A binder for the bacterial SinR family protein faces a problem of mixed chemistry. The site places aromatic and aliphatic side chains beside charged groups and exposed backbone, so a partner must cover the nonpolar surface while replacing the water it strips from the polar atoms.

The target sequence was: MANYLVTYDLNKTGQNYDGLIGAIKKFTWYGVLKSAWLIKSTSSAAEISKYLLPHIDKNDRLLVCEINSNRDGWLDQAAWDFLKK

The starting minibinder, 70 residues in three helices, was: SNLSEAELERLMDRAYAAFHNVDAGSPEAQRLFREFEAAFEAFAAKTKGKDENYAGYRSMPRIMRREILQ

Modelled complex:
Amino acid sequence: MANYLVTYDLNKTGQNYDGLIGAIKKFTWYGVLKSAWLIKSTSSAAEISKYLLPHIDKNDRLLVCEINSNRDGWLDQAAWDFLKK
Amino acid sequence: SNLSEAELERLMDRAYAAFHNVDAGSPEAQRLFREFEAAFEAFAAKTKGKDENYAGYRSMPRIMRREILQ
Repeated sequence: MANYLVTYDLNKTGQNYDGLIGAIKKFTWYGVLKSAWLIKSTSSAAEISKYLLPHIDKNDRLLVCEINSNRDGWLDQAAWDFLKK
Repeated sequence: SNLSEAELERLMDRAYAAFHNVDAGSPEAQRLFREFEAAFEAFAAKTKGKDENYAGYRSMPRIMRREILQ
């Protein structure tokens, strides 16, 4: 089970936002920023992105990146607790 | 309430998505924030804080509040 950052830039609001967020919420998830989420998965970043890509427009951007122990920042403690589980 | 855990999750999901489609300073953003909070209170009561997504749903009002207070 690995931790991932999922972040995006959606050029058009509305339609794609509902579908994308619904797909992210199929994982164990935690919202950290307006357009950034932490998730847990046994899948690879490529597999996760393939699962999410149908929910975004060609003009949108999506990044899925594994979070390892080399991590730091300024977040609520609950975000760090999510990552440690 | 008569609403199931899944129905409460759908209400929270819809309110959150709608919030990000309107100006954070608008009365509509504040209404959607209150709708999310009401659904979350019912969700927390029904699940007694034990649902695996509780931490995630608990984090969302904090994000919404930051947008409003900017």

Nothing was measured in the laboratory: all structures were predicted, and each effect was judged by computation. Mutations always refer to the binder, and each mutant was built from and compared with the current lead, the best design up to that point.

The first mutant, A45E/A55K, replaced Ala45 in helix 2, which had no steady target contact, and Ala55 in helix 3, which rested against target Tyr30. It was predicted to lower affinity, and the starting design was kept. No reliable bound arrangement emerged. A long, charged lysine may have fitted poorly beside the ring, although the two mutations were not separated.

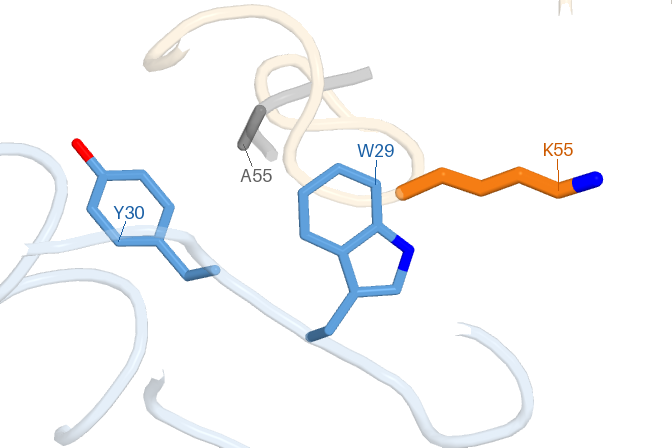
A55K is overlaid on the starting pose near target Trp29 and Tyr30, with the old side chain gray, the new one orange and target residues blue. Here and below, any dashes link polar atoms that lie close in one sampled model; the discussion ignores those that don't recur across predictions.

In E52Y/E67T, loop residue Glu52 had no lasting partner on the target, whereas Glu67 in helix 3 lay against target Lys34. The computed effect on binding was strongly favorable, and this mutant became the current lead. Neither new residue made steady contact, but in helix 1 Asp13 now met target Asp18 and Ile21, and Arg14 also reached that aspartate. The benefit may therefore have come indirectly, through better seating of helix 1.

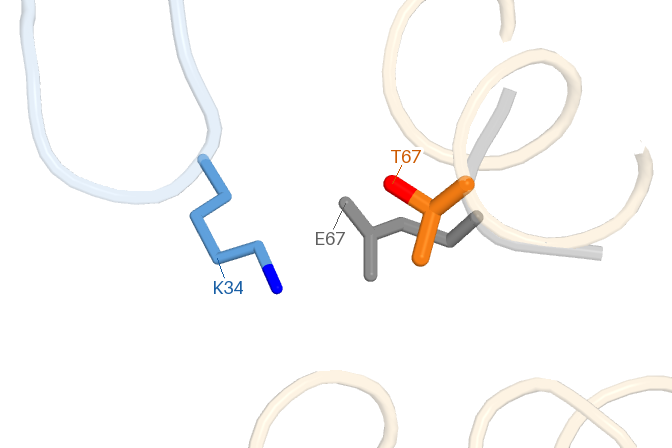
E67T is shown with target Lys34.

Y57D/R66M altered helix 3, where Tyr57 leaned on target Trp29 and Arg66 grazed target Val32. Carrying this pair, the binder was expected to be much weaker than the current lead. It could not be placed with confidence, plausibly because a small, charged aspartate cannot cover a tryptophan as an aromatic ring does.

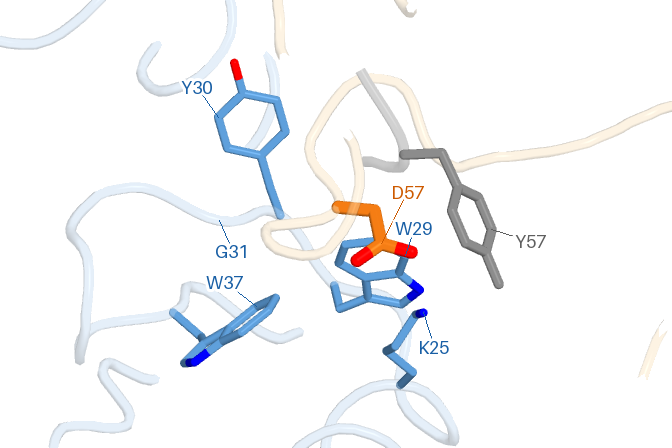
Y57D is overlaid on the lead's pose near target Lys25, Trp29 and Trp37.

N53D/A55E/G56L replaced loop residue Asn53, hydrogen-bonded to the backbone of target Trp29, along with Ala55 and Gly56, which lightly brushed target Tyr30 and, for the glycine, Trp29. Against the current lead, the mutant was predicted to bind far more weakly. Its binding geometry was uncertain. Aspartate lacks the side-chain hydrogen-bond donor of asparagine, and its larger neighbors may have crowded the target strand.

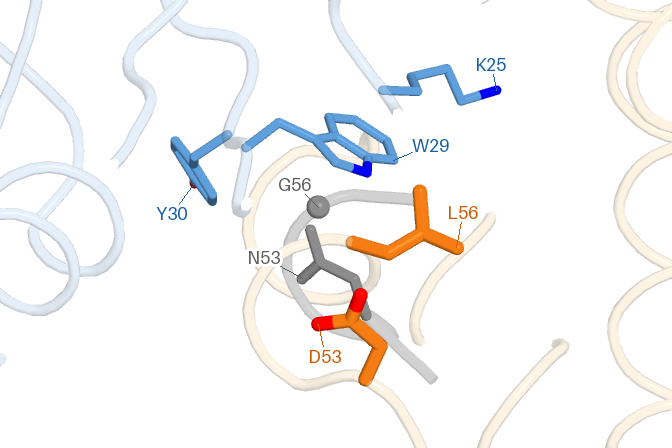
G56L and N53D are overlaid on the lead's pose beside target Trp29 and Tyr30.

D13R/M60L involved both contacting helices. Asp13 touched target Asp18 and Ile21 and formed a salt bridge with target Lys25, while Met60 lay against target Lys25, Trp29 and Trp37. The mutant was classed as sharply lowering predicted affinity. No dependable complex resulted. Charge reversal was a likely cause, since arginine would face a lysine of like charge.

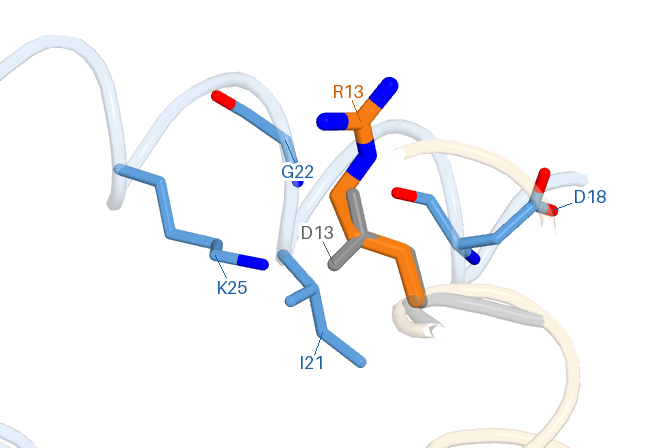
D13R is overlaid on the lead's pose near target Asp18, Ile21 and Lys25.

N53L/R62K changed Asn53, with its bond to the target Trp29 backbone, and Arg62 of helix 3, which hydrogen-bonded to target Tyr30 and paired with target Asp76. The computed verdict on binding was strongly unfavorable. New contacts could not be assigned, but leucine's side chain cannot hydrogen-bond, and lysine may not span the partners that arginine's broad guanidinium group reached.

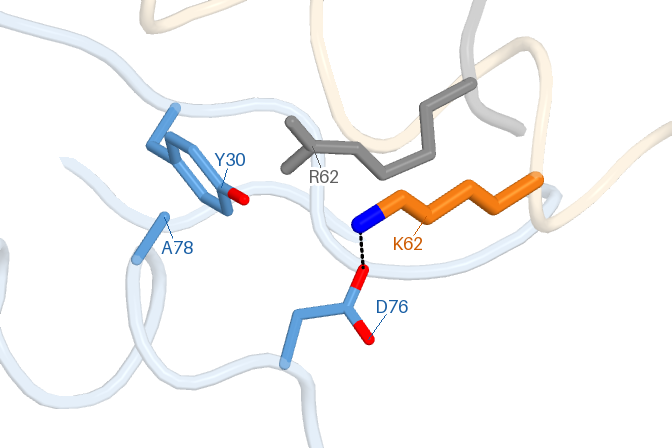
R62K is shown with target Tyr30, Asp76 and Ala78.

In R14K/I63M, Arg14 had formed a salt bridge with target Asp18, and Ile63 of helix 3 had covered target Gly31, Val32 and Leu33. With these mutations, the binder was modelled as much weaker than the current lead. Lys14 still touched target Asp18 but without the bridge, and Met63 shifted to target Leu33 and Lys34. These changes apparently outweighed a new salt bridge from binder Arg66 to target Asp76.

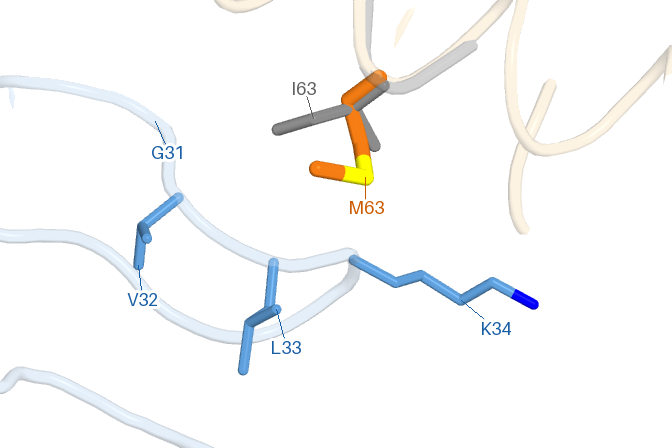
I63M is shown with target Gly31, Val32, Leu33 and Lys34.

E9A/D13N/Y57W replaced Glu9 of helix 1, which just reached target Lys25, Asp13, which paired with that lysine, and Tyr57, which lay on target Trp29. Relative to the current lead, predicted binding was far weaker. The mutant found no convincing placement. Removing negative charge near the lysine was a plausible cause, though the larger ring could also have contributed.

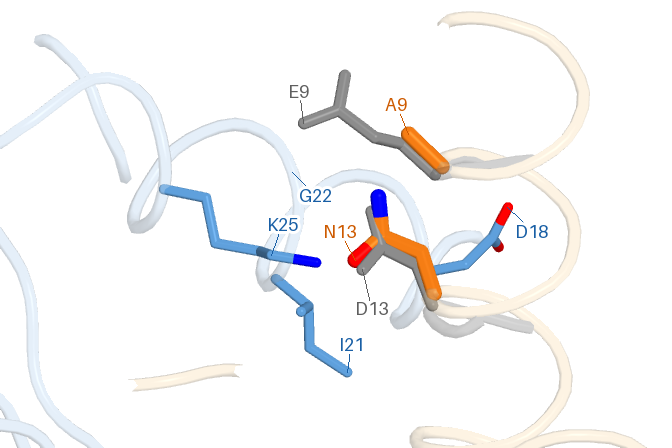
D13N and E9A are overlaid on the lead's pose near target Asp18, Ile21 and Lys25.

G56Y/Y57W enlarged Gly56, which skimmed target Trp29 and Tyr30, and Tyr57, which rested on the same tryptophan. The pair was predicted to reduce affinity greatly. The complex was poorly defined, suggesting that there was too little room for so much aromatic bulk.

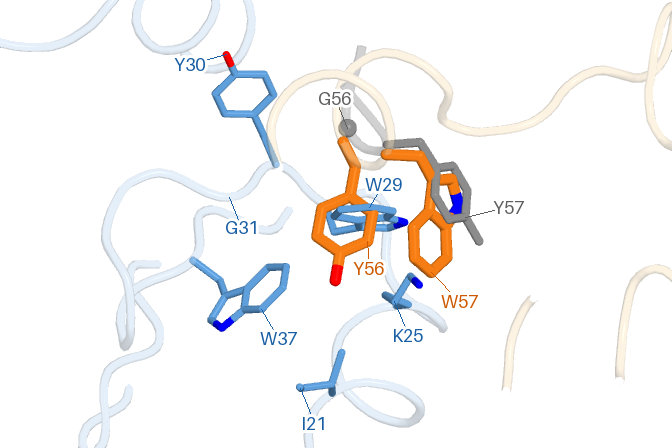
G56Y and Y57W are overlaid on the lead's pose near target Trp29, Tyr30 and Trp37.

I63S/R66G shortened Ile63, which covered target Gly31 through Leu33, and Arg66, at the edge of target Val32. The modelled effect on binding was highly unfavorable. No trustworthy arrangement was obtained. Serine probably gave up nonpolar contact, and glycine may have loosened helix 3.

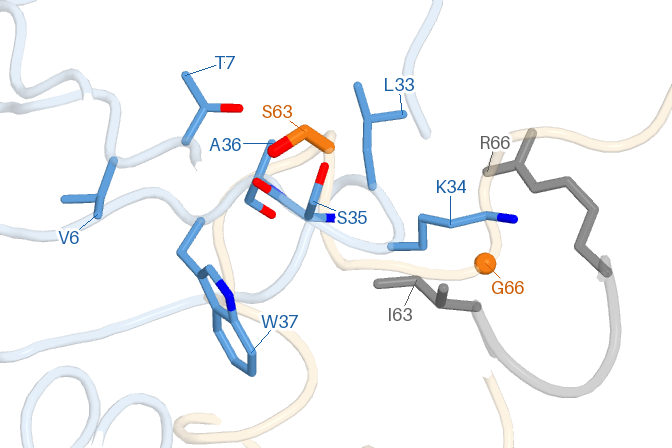
I63S and R66G are overlaid on the lead's pose near target Leu33, Lys34 and Trp37.

In A55L/M60L, Ala55 had lightly touched target Tyr30, and Met60 had contacted target Lys25, Trp29 and Trp37. Carrying both leucines, the binder was expected to be much weaker than the current lead. Leu55 only grazed target Tyr30 and Lys85, while Leu60 kept the tryptophans but lost target Lys25. Binder Tyr57 gained a hydrogen bond to that lysine, yet Asp13 and Arg14 lost the packing acquired with E52Y/E67T. Changes in helix 3 thus seemed able to unseat helix 1.

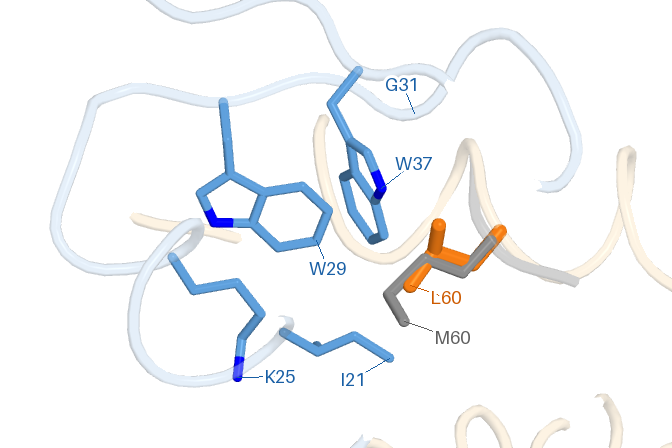
M60L is shown with target Lys25, Trp29 and Trp37.

Q30R/T67E changed Gln30 in helix 2 and returned Thr67 to glutamate; neither old residue had steady target contact. Against the current lead, the mutant was predicted to bind more tightly, and it took over as lead. Arg30 found no regular partner, and Glu67 brushed target Lys34, perhaps adding electrostatic attraction. This hinted that the earlier gain owed more to E52Y than to E67T, although neither was tested alone.

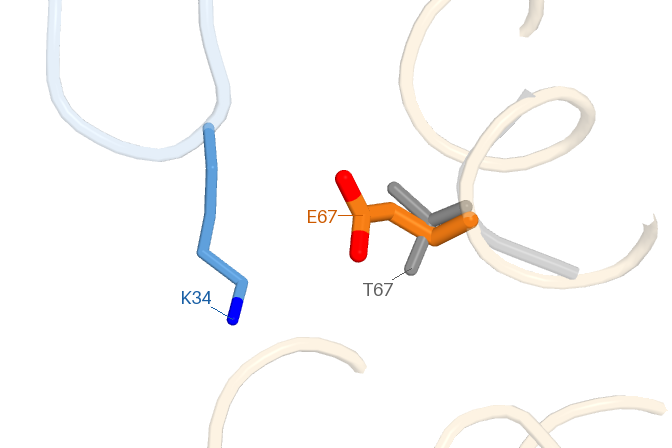
T67E is shown with target Lys34.

A29G/E41D/D51S replaced Ala29 and Glu41 in helix 2 and Asp51 in the following loop, none in steady contact with the target. It was classed as greatly lowering predicted affinity. The bound geometry was uncertain, and contacts did not explain the result. Glycine and aspartate are poor helix formers, so the fold may have suffered.

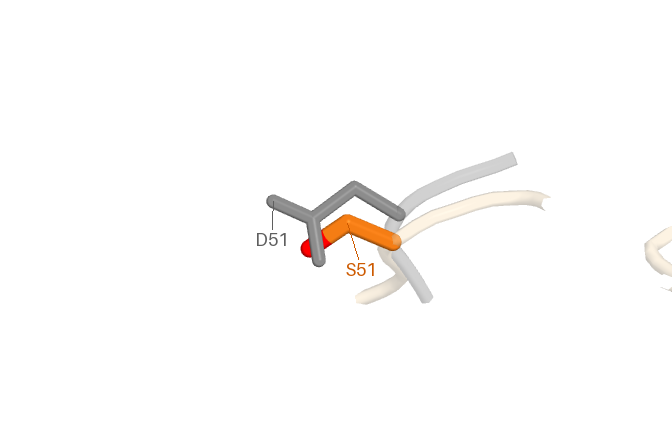
D51S is overlaid on the lead's pose, with no target residue near enough to draw.

F33Y/Y52P/A55K altered Phe33 in helix 2 and Tyr52 in the loop, both without lasting target contact, and Ala55 at the fringe of target Tyr30. The computed effect on binding was strongly unfavorable. No reliable complex emerged. Proline may have distorted the loop, and lysine may again have been too large at position 55.

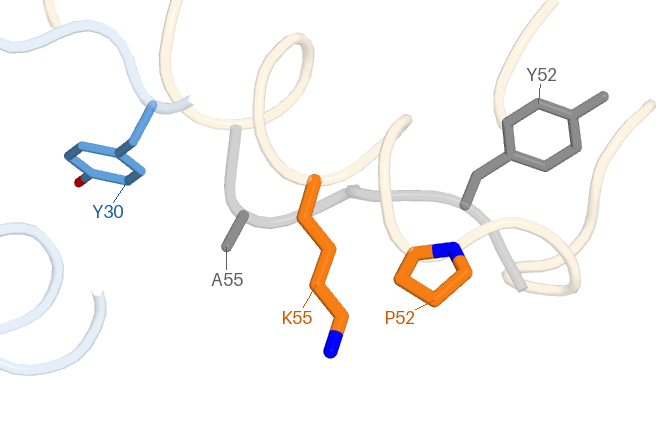
A55K and Y52P are overlaid on the lead's pose near target Tyr30.

In A17W/H20Q/I63Y, Ala17 of helix 1 had met target Tyr17 and Asp18, His20 had met target Tyr17 and Lys34, and Ile63 had covered target Gly31 through Leu33. With these mutations, the binder was predicted to be far weaker than the current lead. Its position was unresolved, possibly because large rings in closely fitted places held the surfaces apart.

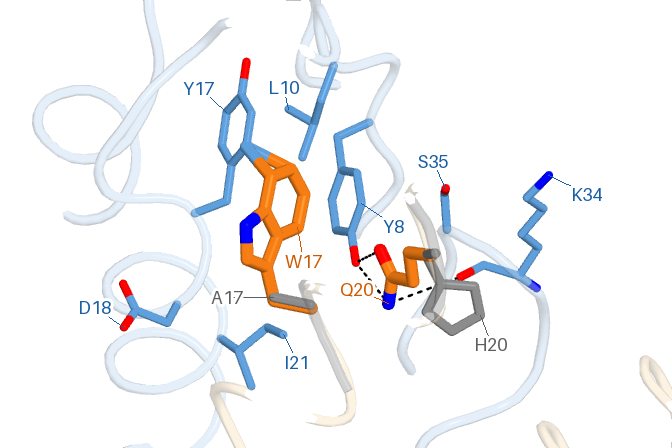
A17W and H20Q are shown with target Tyr8, Tyr17, Asp18 and Lys34.

E9D/Y57F/E67D trimmed Glu9, by now salt-bridged to target Lys25, Tyr57 on target Trp29, and Glu67 at the edge of target Lys34. Compared with the current lead, modelled binding was much weaker. No contacts could be trusted, but the shorter acids may have fallen short of the lysines, and the tyrosine hydroxyl may also have mattered.

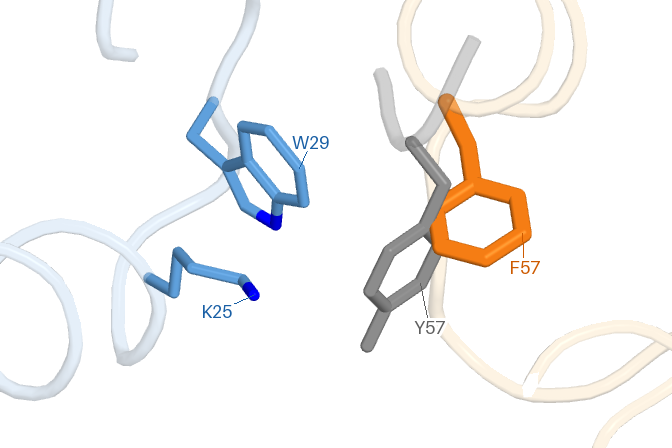
Y57F is overlaid on the lead's pose beside target Lys25 and Trp29.

F33Y/M60I/P61L replaced Met60, then lying against target Trp29 and Trp37, together with Phe33 and the helix 3 residue Pro61, neither in steady target contact. The mutant was predicted to enhance affinity and became the current lead. Ile60 kept both tryptophans. In helix 1, Tyr16 gained a hydrogen bond to the backbone of target Lys34, Phe19 settled against that lysine, and His20 hydrogen-bonded to target Tyr8. Removing proline may have regularized helix 3 and improved the overall fit, but no single mutation could be credited.

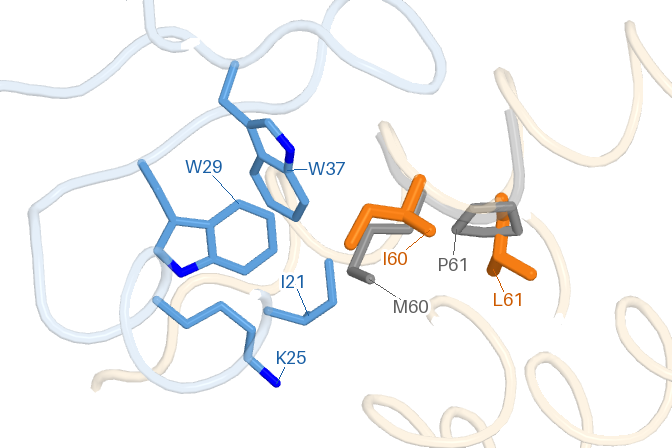
M60I and P61L are shown with target Ile21, Lys25, Trp29 and Trp37.

This last mutant was the best overall, with a confidently modelled interface and far better predicted binding than the start. It carried Q30R/F33Y/E52Y/M60I/P61L, and its sequence was: SNLSEAELERLMDRAYAAFHNVDAGSPEARRLYREFEAAFEAFAAKTKGKDYNYAGYRSILRIMRREILQ

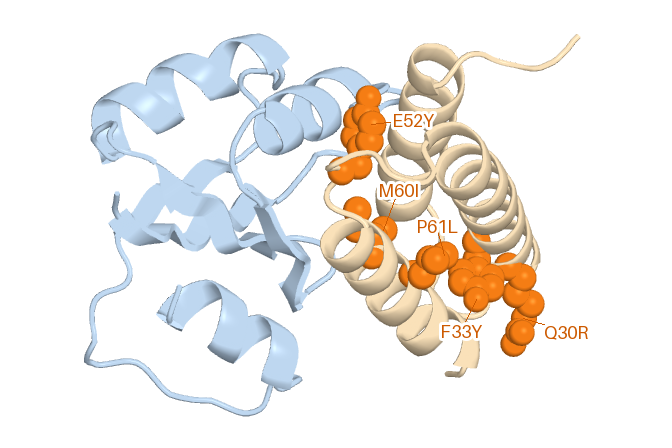
The final complex is shown with the target pale blue, the binder pale orange and side chains that differ from the start as orange spheres.

For this target, the predictions favored a nonpolar center bordered by matched charges. On helix 3, that meant tyrosine at 57 against target Trp29 and Lys25, a hydrophobic residue such as isoleucine at 60 against target Trp29 and Trp37, and isoleucine at 63 over target Gly31 through Lys34. On helix 1, Tyr16 covered target Ile21 and Trp37, with a small Ala17 and a hydrogen-bonding His20 nearby. Binder Asn53 and Ser59 supplied hydrogen bonds to the target backbone. Around these, binder Asp13, Arg14, Arg62 and Glu67 paired with target Lys25, Asp18, Asp76 and Lys34, respectively.

The predictions disfavored mutants that removed, reversed or shortened those charged side chains, added bulk at binder positions 17, 55 or 56, replaced Tyr57 or Ile63, or put leucine at 60. Because mutations always came in groups, each of these preferences remains an inference. Every predicted gain also included a change away from the contact surface, suggesting that the residues positioning the helices deserve as much care as those touching the target.